An aspartate on a helix of the Staphylococcus YozE family protein marked the center of the site, with a hydrophobic patch on one side and a run of acidic side chains on the other. The starting binder, an antibody Fv, covered it with CDR-H3.

Target: MRISFYDYMVDNYLEDDSKYSDLAEDMEMDLEIDEQETDVEKLREYFKSKIEKDYIMKVVEDCLEAYENDRWI

Starting Fv: VH: EVQLVESGGGLVQPGGSLRLSCAASGFTINKGLIHWVRQAPGKGLEWVASIRLKKGSTYYADSVKGRFTISADTSKNTAYLQMNSLRAEDTAVYYCARGRDSNFGLNPRSLAYWGQGTLVTVSS VL: DIQMTQSPSSLSASVGDRVTITCRASQDIDDKLAWYQQKPGKAPKLLIYSADTLQSGVPSRFSGSRSGTDFTLTISSLQPEDFATYYCQQSYSSSRILTFGQGTKVEIK

Here is the predicted structure of the unmutated complex.
């Protein structure tokens, strides 16, 4: 069973003192994100529609890559 | 509409205890963080404590560690600050505050929502 | 702990003046800096987050900028309602603490 990206971030990064925890906190408070979504391409498109700064999108891409690599969870 | 309302302030003697409340409306105290920030008369803002509501993790300024406890009761939609072993230097207006609604700026601890504050006076 | 050094501690200016307040972090904090306005007897109000991004509802005469660890709040044309004390605040991700500058009191001549 594949964990959603939302649950993956909240479960793994919310307590991690890093820019990844900042992303997890933003996701936790986002009213529009699909908390059930597992499709990385749909997620990438969603974040691209919300994020203007390239360095923030890089943080998202790093997390999506980690999620993709951990798909057996 | 997001609103935070502090209560429980008052006059207390050194060494005494007091519990502050932060009642929330317009959102649920079940995720994100709630912060307490204080301001001594004529002085600047000082962060005191934070709670991460979903995980229950708590964080404290060195000046209050061991004396203050932040907590929350989701059923009452209220956060608390239990203050023990109070000292004269704890005299301040105490605000509760919450971060911005998300826009993915990676800046979740910029405090967009504040209560009106409640005054705590520690005096013999 | 990250120290935030704010200057000046106070200033006086006339309506229409350009006002600049600076805040220096003791270490790199990326863009994790916010600016607040506080009027007497009121709670602080968030003006700027992420060093340069204007909070919703804040007049465009307010702007923020960053050069390394030096951060600047600018009021391009001071208005009578801008009389207040201004605070910077860091929220750097490797720190669980929030640190405020000492404040800058802006007085209208």
């Amino acid at each position: 069973m594949r964990i959603s990206f939302y649950d993956y971030m909240v479960d793994n990064y919310l307590e991690d003192d890093s820019k990844y925890s900042d992303l997890a906190e933003d996701m936790e408070m986002d009213l529009e994100i699909d908390e059930q979504e597992t499709d990385v391409e749909k997620l990438r498109e969603y974040f691209k529609s919300k994020i203007e700064k390239d360095y923030i999108m890089k943080v998202v891409e790093d997390c999506l890559e980690a999620y993709e690599n951990d798909r057996w969870i | 509409e997001v609103q935070l309302v502090e209560s429980g302030g008052g006059l207390v003697q050194p060494g005494g205890s007091l519990r502050l409340s932060c009642a929330a409306s317009g959102f649920t105290i079940n995720k994100g963080l709630i912060h307490w920030v204080r301001q001594a008369p004529g002085k600047g803002l000082e962060w005191v404590a934070s709670i991460r509501l979903k995980k229950g993790s708590t964080y404290y300024a060195d000046s209050v560690k061991g004396r203050f406890t932040i907590s929350a009761d989701t059923s009452k939609n209220t956060a608390y600050l239990q203050m023990n072993s109070l000292r004269a230097e704890d005299t301040a207006v105490y605000y509760c505050a919450r971060g911005r609604d998300s826009n993915f700026g990676l800046n979740p601890r910029s405090l967009a929502y504040w209560g009106q504050g409640t005054l705590v006076t520690v005096s013999s | 702990d990250i120290q935030m050094t704010q200057s000046p501690s106070s200033l006086s200016a006339s309506v229409g003046d350009r006002v600049t307040i600076t805040c220096r972090a003791s270490q790199d904090i990326d863009d994790k800096l916010a600016w607040y306005q506080q009027k007497p007897g009121k709670a602080p109000k968030l003006l700027i987050y992420s060093a340069d991004t204007l909070q919703s509802g804040v007049p465009s005469r307010f702007s923020g900028s960053r050069s390394g660890t030096d951060f600047t709040l600018t009021i391009s044309s001071l208005q009578p309602e801008d009389f207040a004390t201004y605070y910077c605040q860091q929220s750097y991700s490797s720190s669980r603490i929030l640190t405020f500058g000492q404040g800058t009191k802006v007085e209208i001549k």

All structures were computed, so every effect on binding described here is a prediction, not a measurement. Numbering is sequential along each chain. Binder residues are marked heavy or light, and unmarked residues, such as that aspartate, D26, belong to the target. Each round applied script-chosen swaps to the baseline, the best design so far, and swaps were kept only if the variant ranked higher.

## Round 1

Heavy L33F enlarged a CDR-H1 leucine that grazed E25. The variant ranked about level with the baseline. The ring rested against E25, but extra nonpolar contact with an acidic residue apparently added little.

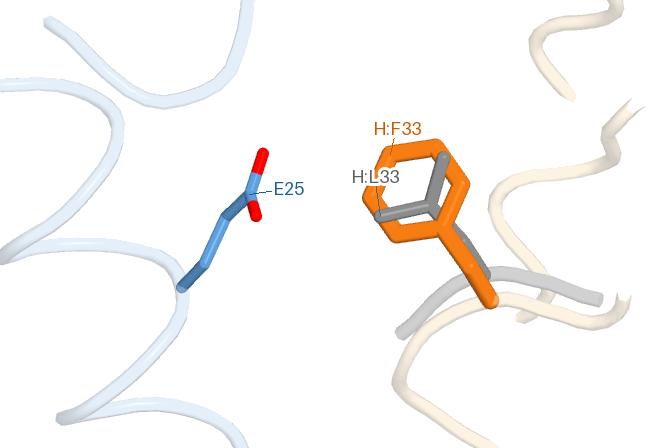
Heavy L33F beside E25, with the old side chain gray, the new one orange and the target blue. Dashes in these pictures mark polar contacts in a single prediction; only those that persist from model to model count as bonds in the text.

## Round 2

Heavy S57T added a methyl group to a CDR-H2 serine hydrogen-bonded to E15. The ranking hardly moved. Threonine kept the bond and lay against E15, suggesting that either hydroxyl would serve.

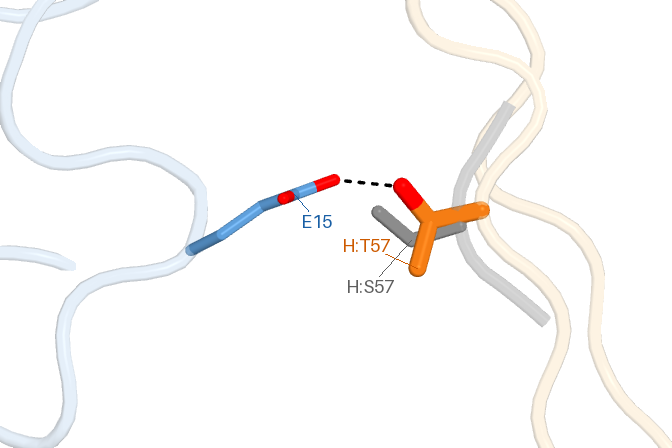
Heavy S57T beside E15.

## Round 3

Heavy K31I replaced a lysine that contacted E28 and bonded to its backbone, while heavy R52N replaced an arginine that held L14 and formed a salt bridge with E25. The pair ranked lower. Isoleucine met M29 and asparagine bonded to E28, but the heavy G32 bond to E28 and the light R96 bridge to D17 disappeared. The disrupted polar network probably explained the drop, though neither swap was isolated.

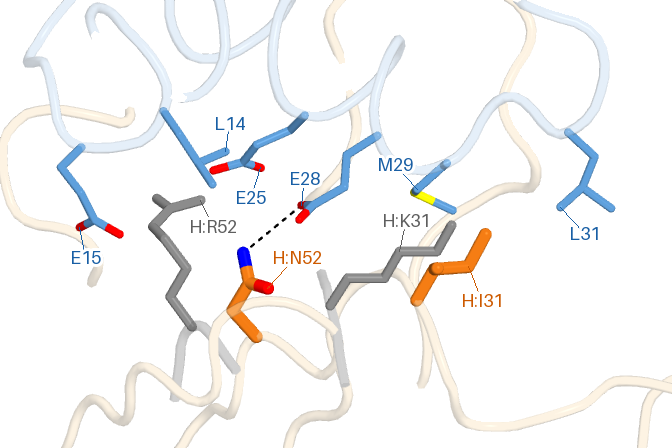
Heavy K31I and heavy R52N with L14, E15, E25, E28 and M29.

## Round 4

Heavy F104Y added a hydroxyl to the ring seated among L23, D26, M27, D30, F47, K50 and I51. Light R96K replaced an arginine that engaged E15 and bridged to D17. This design ranked higher and became the baseline. Tyrosine kept the ring's contacts and added a hydrogen bond to D30, while lysine bonded to S21 and bridged to E25. Either polar arrangement could have supplied the gain.

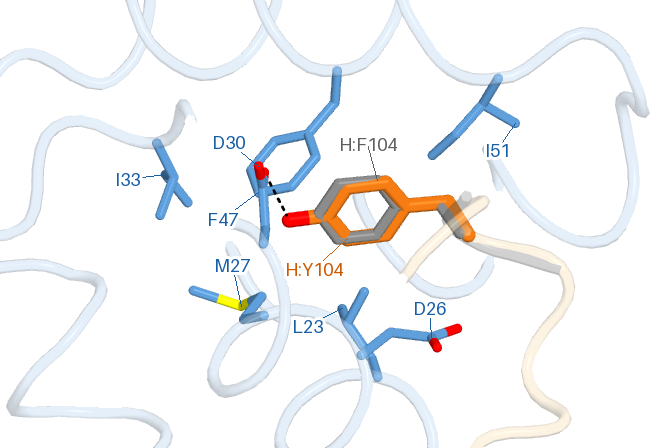
Heavy F104Y among L23, D26, M27, D30, F47 and I51.

## Round 5

Heavy N103Q lengthened a residue that brushed K50. Heavy L106A shortened one that lay against D22, L23, I56 and V59 and bonded to D26 through its backbone. Together they ranked lower. Both new residues only skimmed D26, and heavy G32 and heavy S102 lost their hydrogen bonds. Removing the leucine's hydrophobic bulk was a plausible cause, although the glutamine may have contributed.

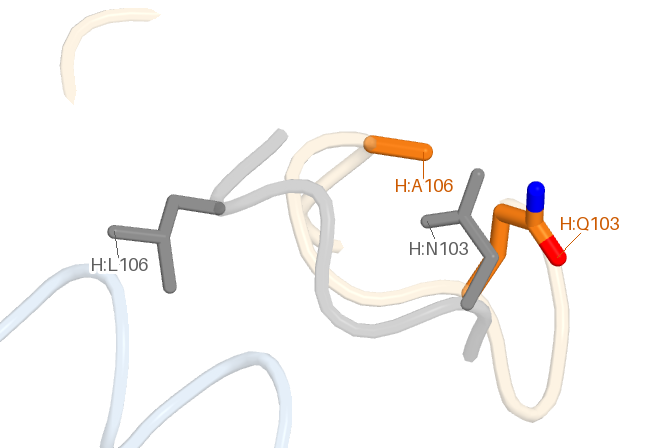
Heavy L106A and heavy N103Q, with the old binder superimposed on the new pose.

## Round 6

Heavy N103W put a large indole in place of the asparagine at the edge of K50. It ranked below the baseline. Tryptophan found no lasting contact, and the links from heavy G32 to E28, heavy S102 to D26 and heavy R109 to D22 were lost. Its bulk may have disturbed how the loops sat on the target.

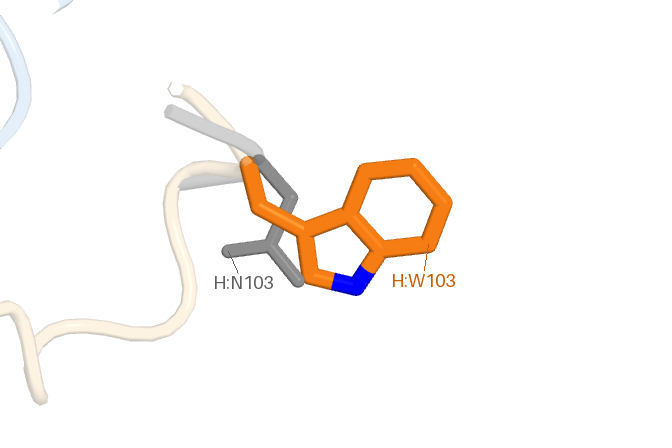
Heavy N103W in close-up.

## Round 7

Heavy R52N removed an arginine that now touched L14 and bridged to E15 and E25, and light K96R reverted the lysine engaging S21 and E25. The result was roughly a tie. Asparagine made only faint contact, while light R96 kept the E25 bridge and bonded to the L14 and D16 backbones. The heavy R52 bridges thus seemed dispensable in this setting.

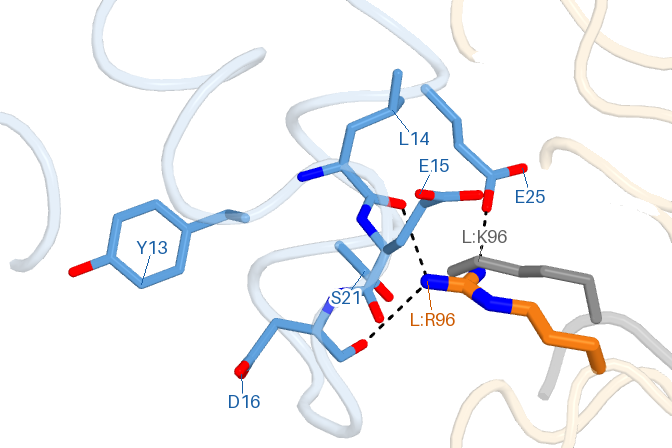
Light K96R with L14, D16, S21 and E25.

## Round 8

Heavy P108S replaced a proline resting on D22 and E25. No clear change in rank followed. Serine hydrogen-bonded to E25 while heavy L106 lost touch with V59, so gains and losses may have cancelled.

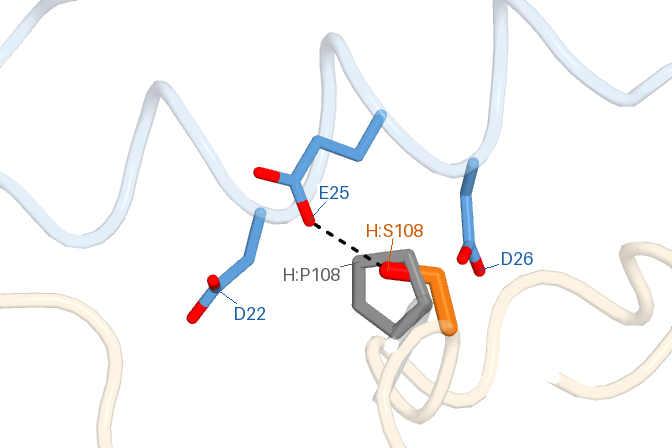
Heavy P108S with D22, E25 and D26.

## Round 9

Heavy L106F enlarged the leucine against D22, L23, I56 and V59, and light D31T replaced an aspartate that now just reached Y55. The variant ranked alongside the baseline. Phenylalanine retained the leucine's partners and threonine stayed marginal, while heavy R109 lost its D22 bridge. The hydrophobic patch appeared to accept a ring without rewarding it.

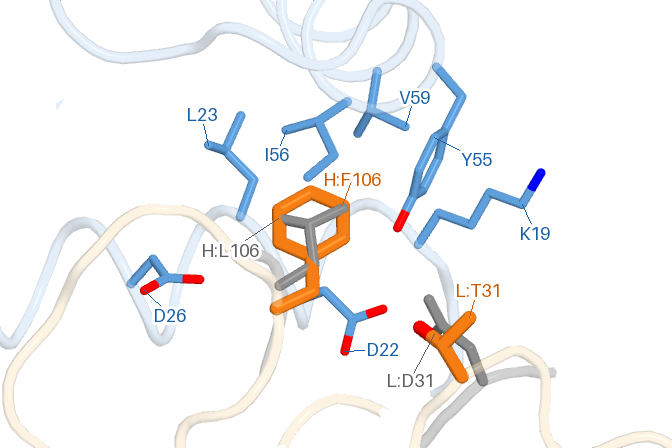
Heavy L106F and light D31T with D22, L23, Y55, I56 and V59.

## Round 10

Heavy R52F replaced the arginine engaging L14, E15 and E25. Heavy S102H replaced a serine that bonded to the D26 backbone and touched M29 and D30. The combination ranked lower. Phenylalanine stayed against the arginine's partners without its salt bridges, and histidine lost the serine's bond and close fit. Histidine may have been too large there, but the swaps were not separated.

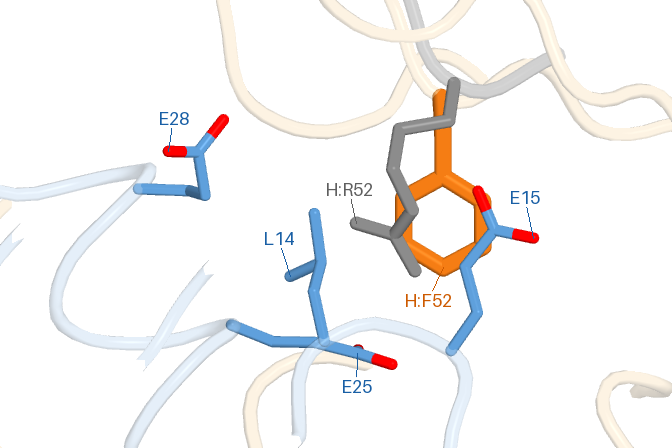
Heavy R52F with L14, E15, E25 and E28.

## Round 11

Light S94G removed a CDR-L3 side chain in glancing contact with D17. The design ranked higher, and the swap was carried forward. Glycine was just as peripheral, so the contacts did not explain the gain.

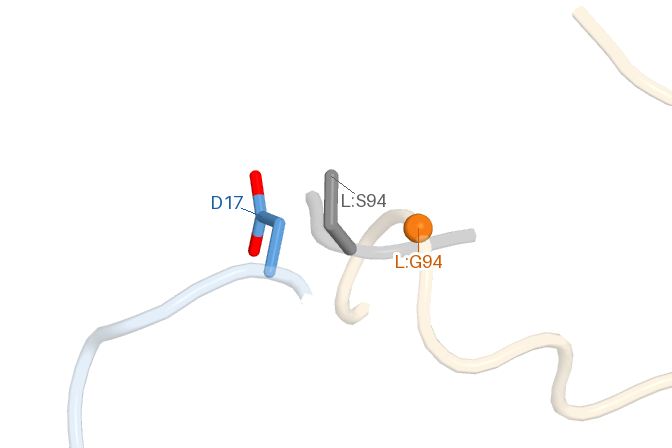
Light S94G near D17, with the old binder superimposed on the new pose.

## Round 12

Heavy Y104I exchanged the tyrosine lodged in the hydrophobic patch and bonded to D30 for a branched aliphatic residue. A lower ranking resulted. Isoleucine still met M27, F47 and I51 but lost L23, K50 and the D30 hydrogen bond. The site probably favored the reach of an aromatic ring, and perhaps its polar tip.

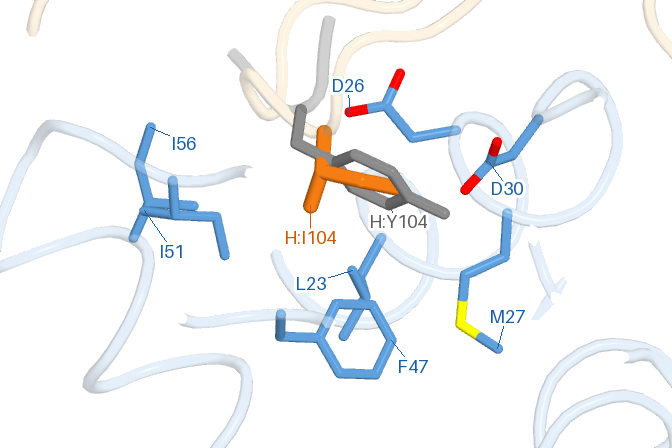
Heavy Y104I among L23, D26, M27, D30, F47 and I51.

## Round 13

Heavy G105N gave a side chain to a glycine whose backbone bonded to D26. Ranking higher, this variant became the baseline. Asparagine kept that bond and gained no new partner, leaving the improvement unexplained by contacts.

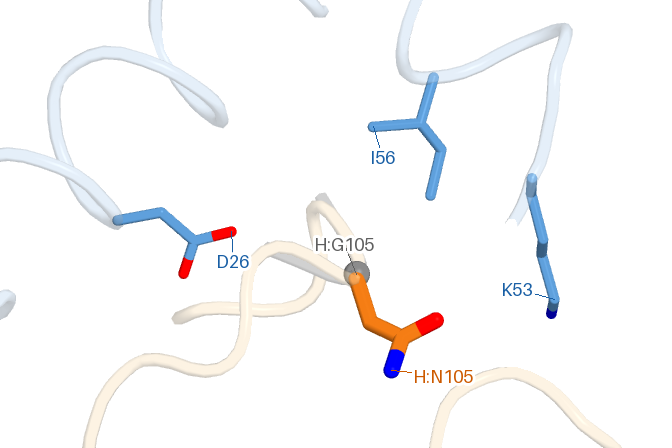
Heavy G105N with D26, K53 and I56.

## Round 14

Heavy Y59R replaced a CDR-H2 tyrosine then hydrogen-bonded to E15. The rank was essentially unchanged. Arginine bridged to D17 instead and heavy N105 lost its D26 bond, apparently an even trade.

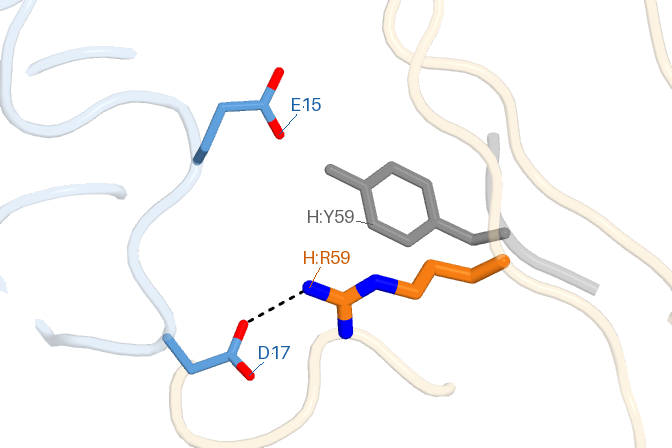
Heavy Y59R with E15 and D17.

## Round 15

Heavy K55M neutralized a lysine lying along L14 and E15, and heavy R98V replaced an arginine that grazed M29. The pair ranked about even with the baseline. Methionine preserved the lysine's contacts, which probably relied on chain length more than charge, and valine had no stable partner.

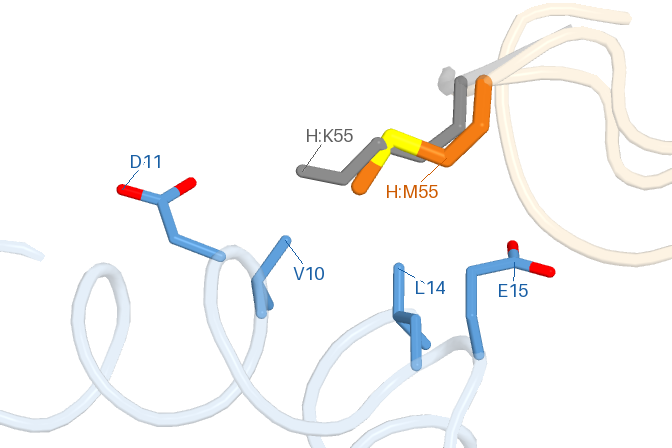
Heavy K55M with V10, D11, L14 and E15.

## Round 16

Heavy Y59F deleted the hydroxyl that bonded to E15. The design ranked much as before. Phenylalanine made no persistent contact, suggesting that the bond had contributed little.

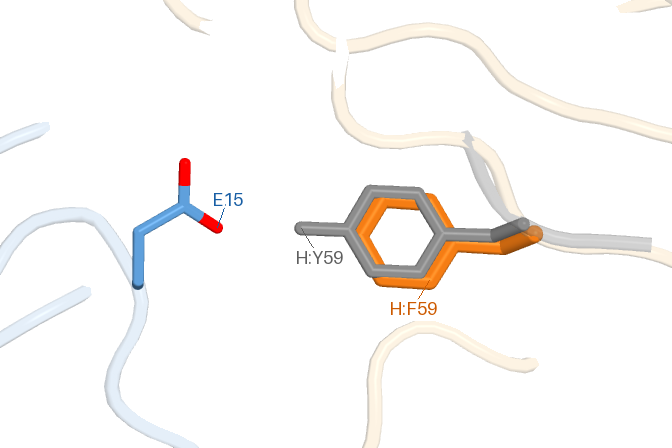
Heavy Y59F near E15.

## Round 17

Heavy S102T added a methyl group to the serine fitted against D26, M29 and D30. The ranking held roughly steady. Threonine kept those contacts and the bond to the D26 backbone, and also bonded to the D26 side chain. A small hydroxyl residue of either kind seemed sufficient.

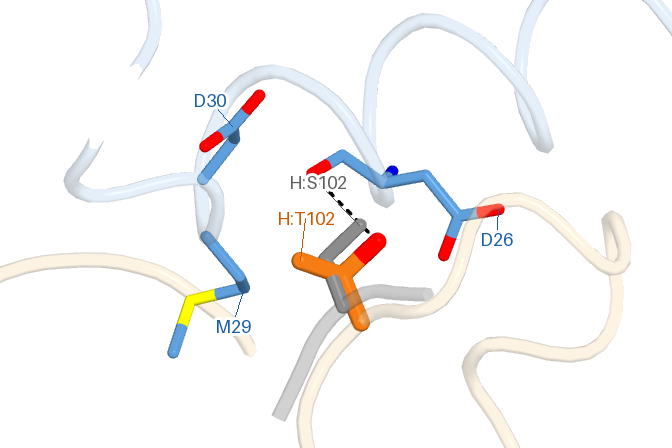
Heavy S102T with D26, M29 and D30.

## Round 18

Heavy R52L replaced the arginine that held L14 and bridged to E15 and E25, while light D31E lengthened an aspartate bonded to Y55. The variant ranked higher, and both swaps were kept. Leucine lay against L14 and E15, and glutamate both bonded to Y55 and rested on it. Nearby, light K96 gained a bond to the L14 backbone and lost a bridge to D17. A better fit at either swapped position may have outweighed the lost salt bridges.

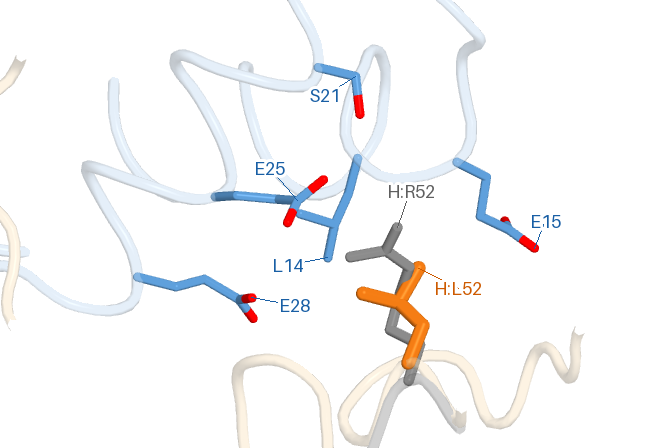
Heavy R52L with L14, E15, S21, E25 and E28.

## The final design

The round 18 design was the best overall and ranked far higher than the start, with a confidently predicted interface. It carried heavy R52L, F104Y and G105N, and light D31E, S94G and R96K.

Final Fv: VH: EVQLVESGGGLVQPGGSLRLSCAASGFTINKGLIHWVRQAPGKGLEWVASILLKKGSTYYADSVKGRFTISADTSKNTAYLQMNSLRAEDTAVYYCARGRDSNYNLNPRSLAYWGQGTLVTVSS VL: DIQMTQSPSSLSASVGDRVTITCRASQDIDEKLAWYQQKPGKAPKLLIYSADTLQSGVPSRFSGSRSGTDFTLTISSLQPEDFATYYCQQSYSGSKILTFGQGTKVEIK

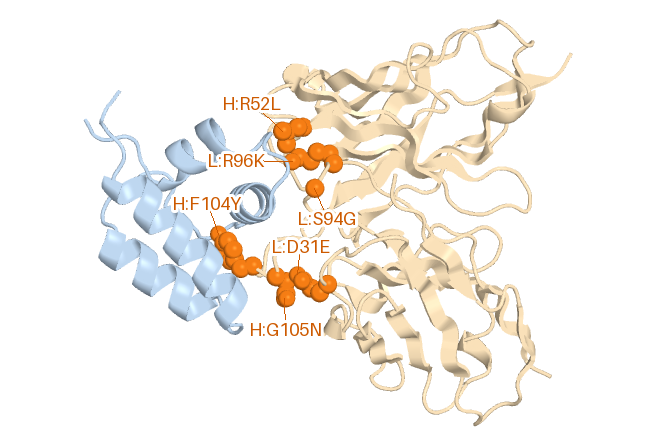
The final complex, with the target pale blue, the binder pale orange and side chains that differ from the start as orange spheres.

The predictions favored an interface carried by CDR-H3: an aromatic residue at heavy 104, with tyrosine able to reach D30; leucine or phenylalanine at heavy 106 against L23, I56 and V59; and serine or threonine at heavy 102 beside D26. Around this core, heavy R109, light K32 and light K96 complemented the acidic D22 and E25, while heavy K31 and heavy G32 held E28. Asparagine at heavy 105 and glycine at light 94 each helped without an evident new contact. Leucine at heavy 52 and glutamate at light 31 were favored as a pair.

The predictions disfavored isoleucine at heavy 104 and tryptophan at heavy 103. Alanine at heavy 106, histidine at heavy 102 and isoleucine at heavy 31 were also suspect, though each was tried only alongside another swap. Exchanging polar contacts at the rim made little difference, so the modeled target mainly called for a binder that kept the hydrophobic patch filled and the hydrogen bonds around D26 and E28 intact.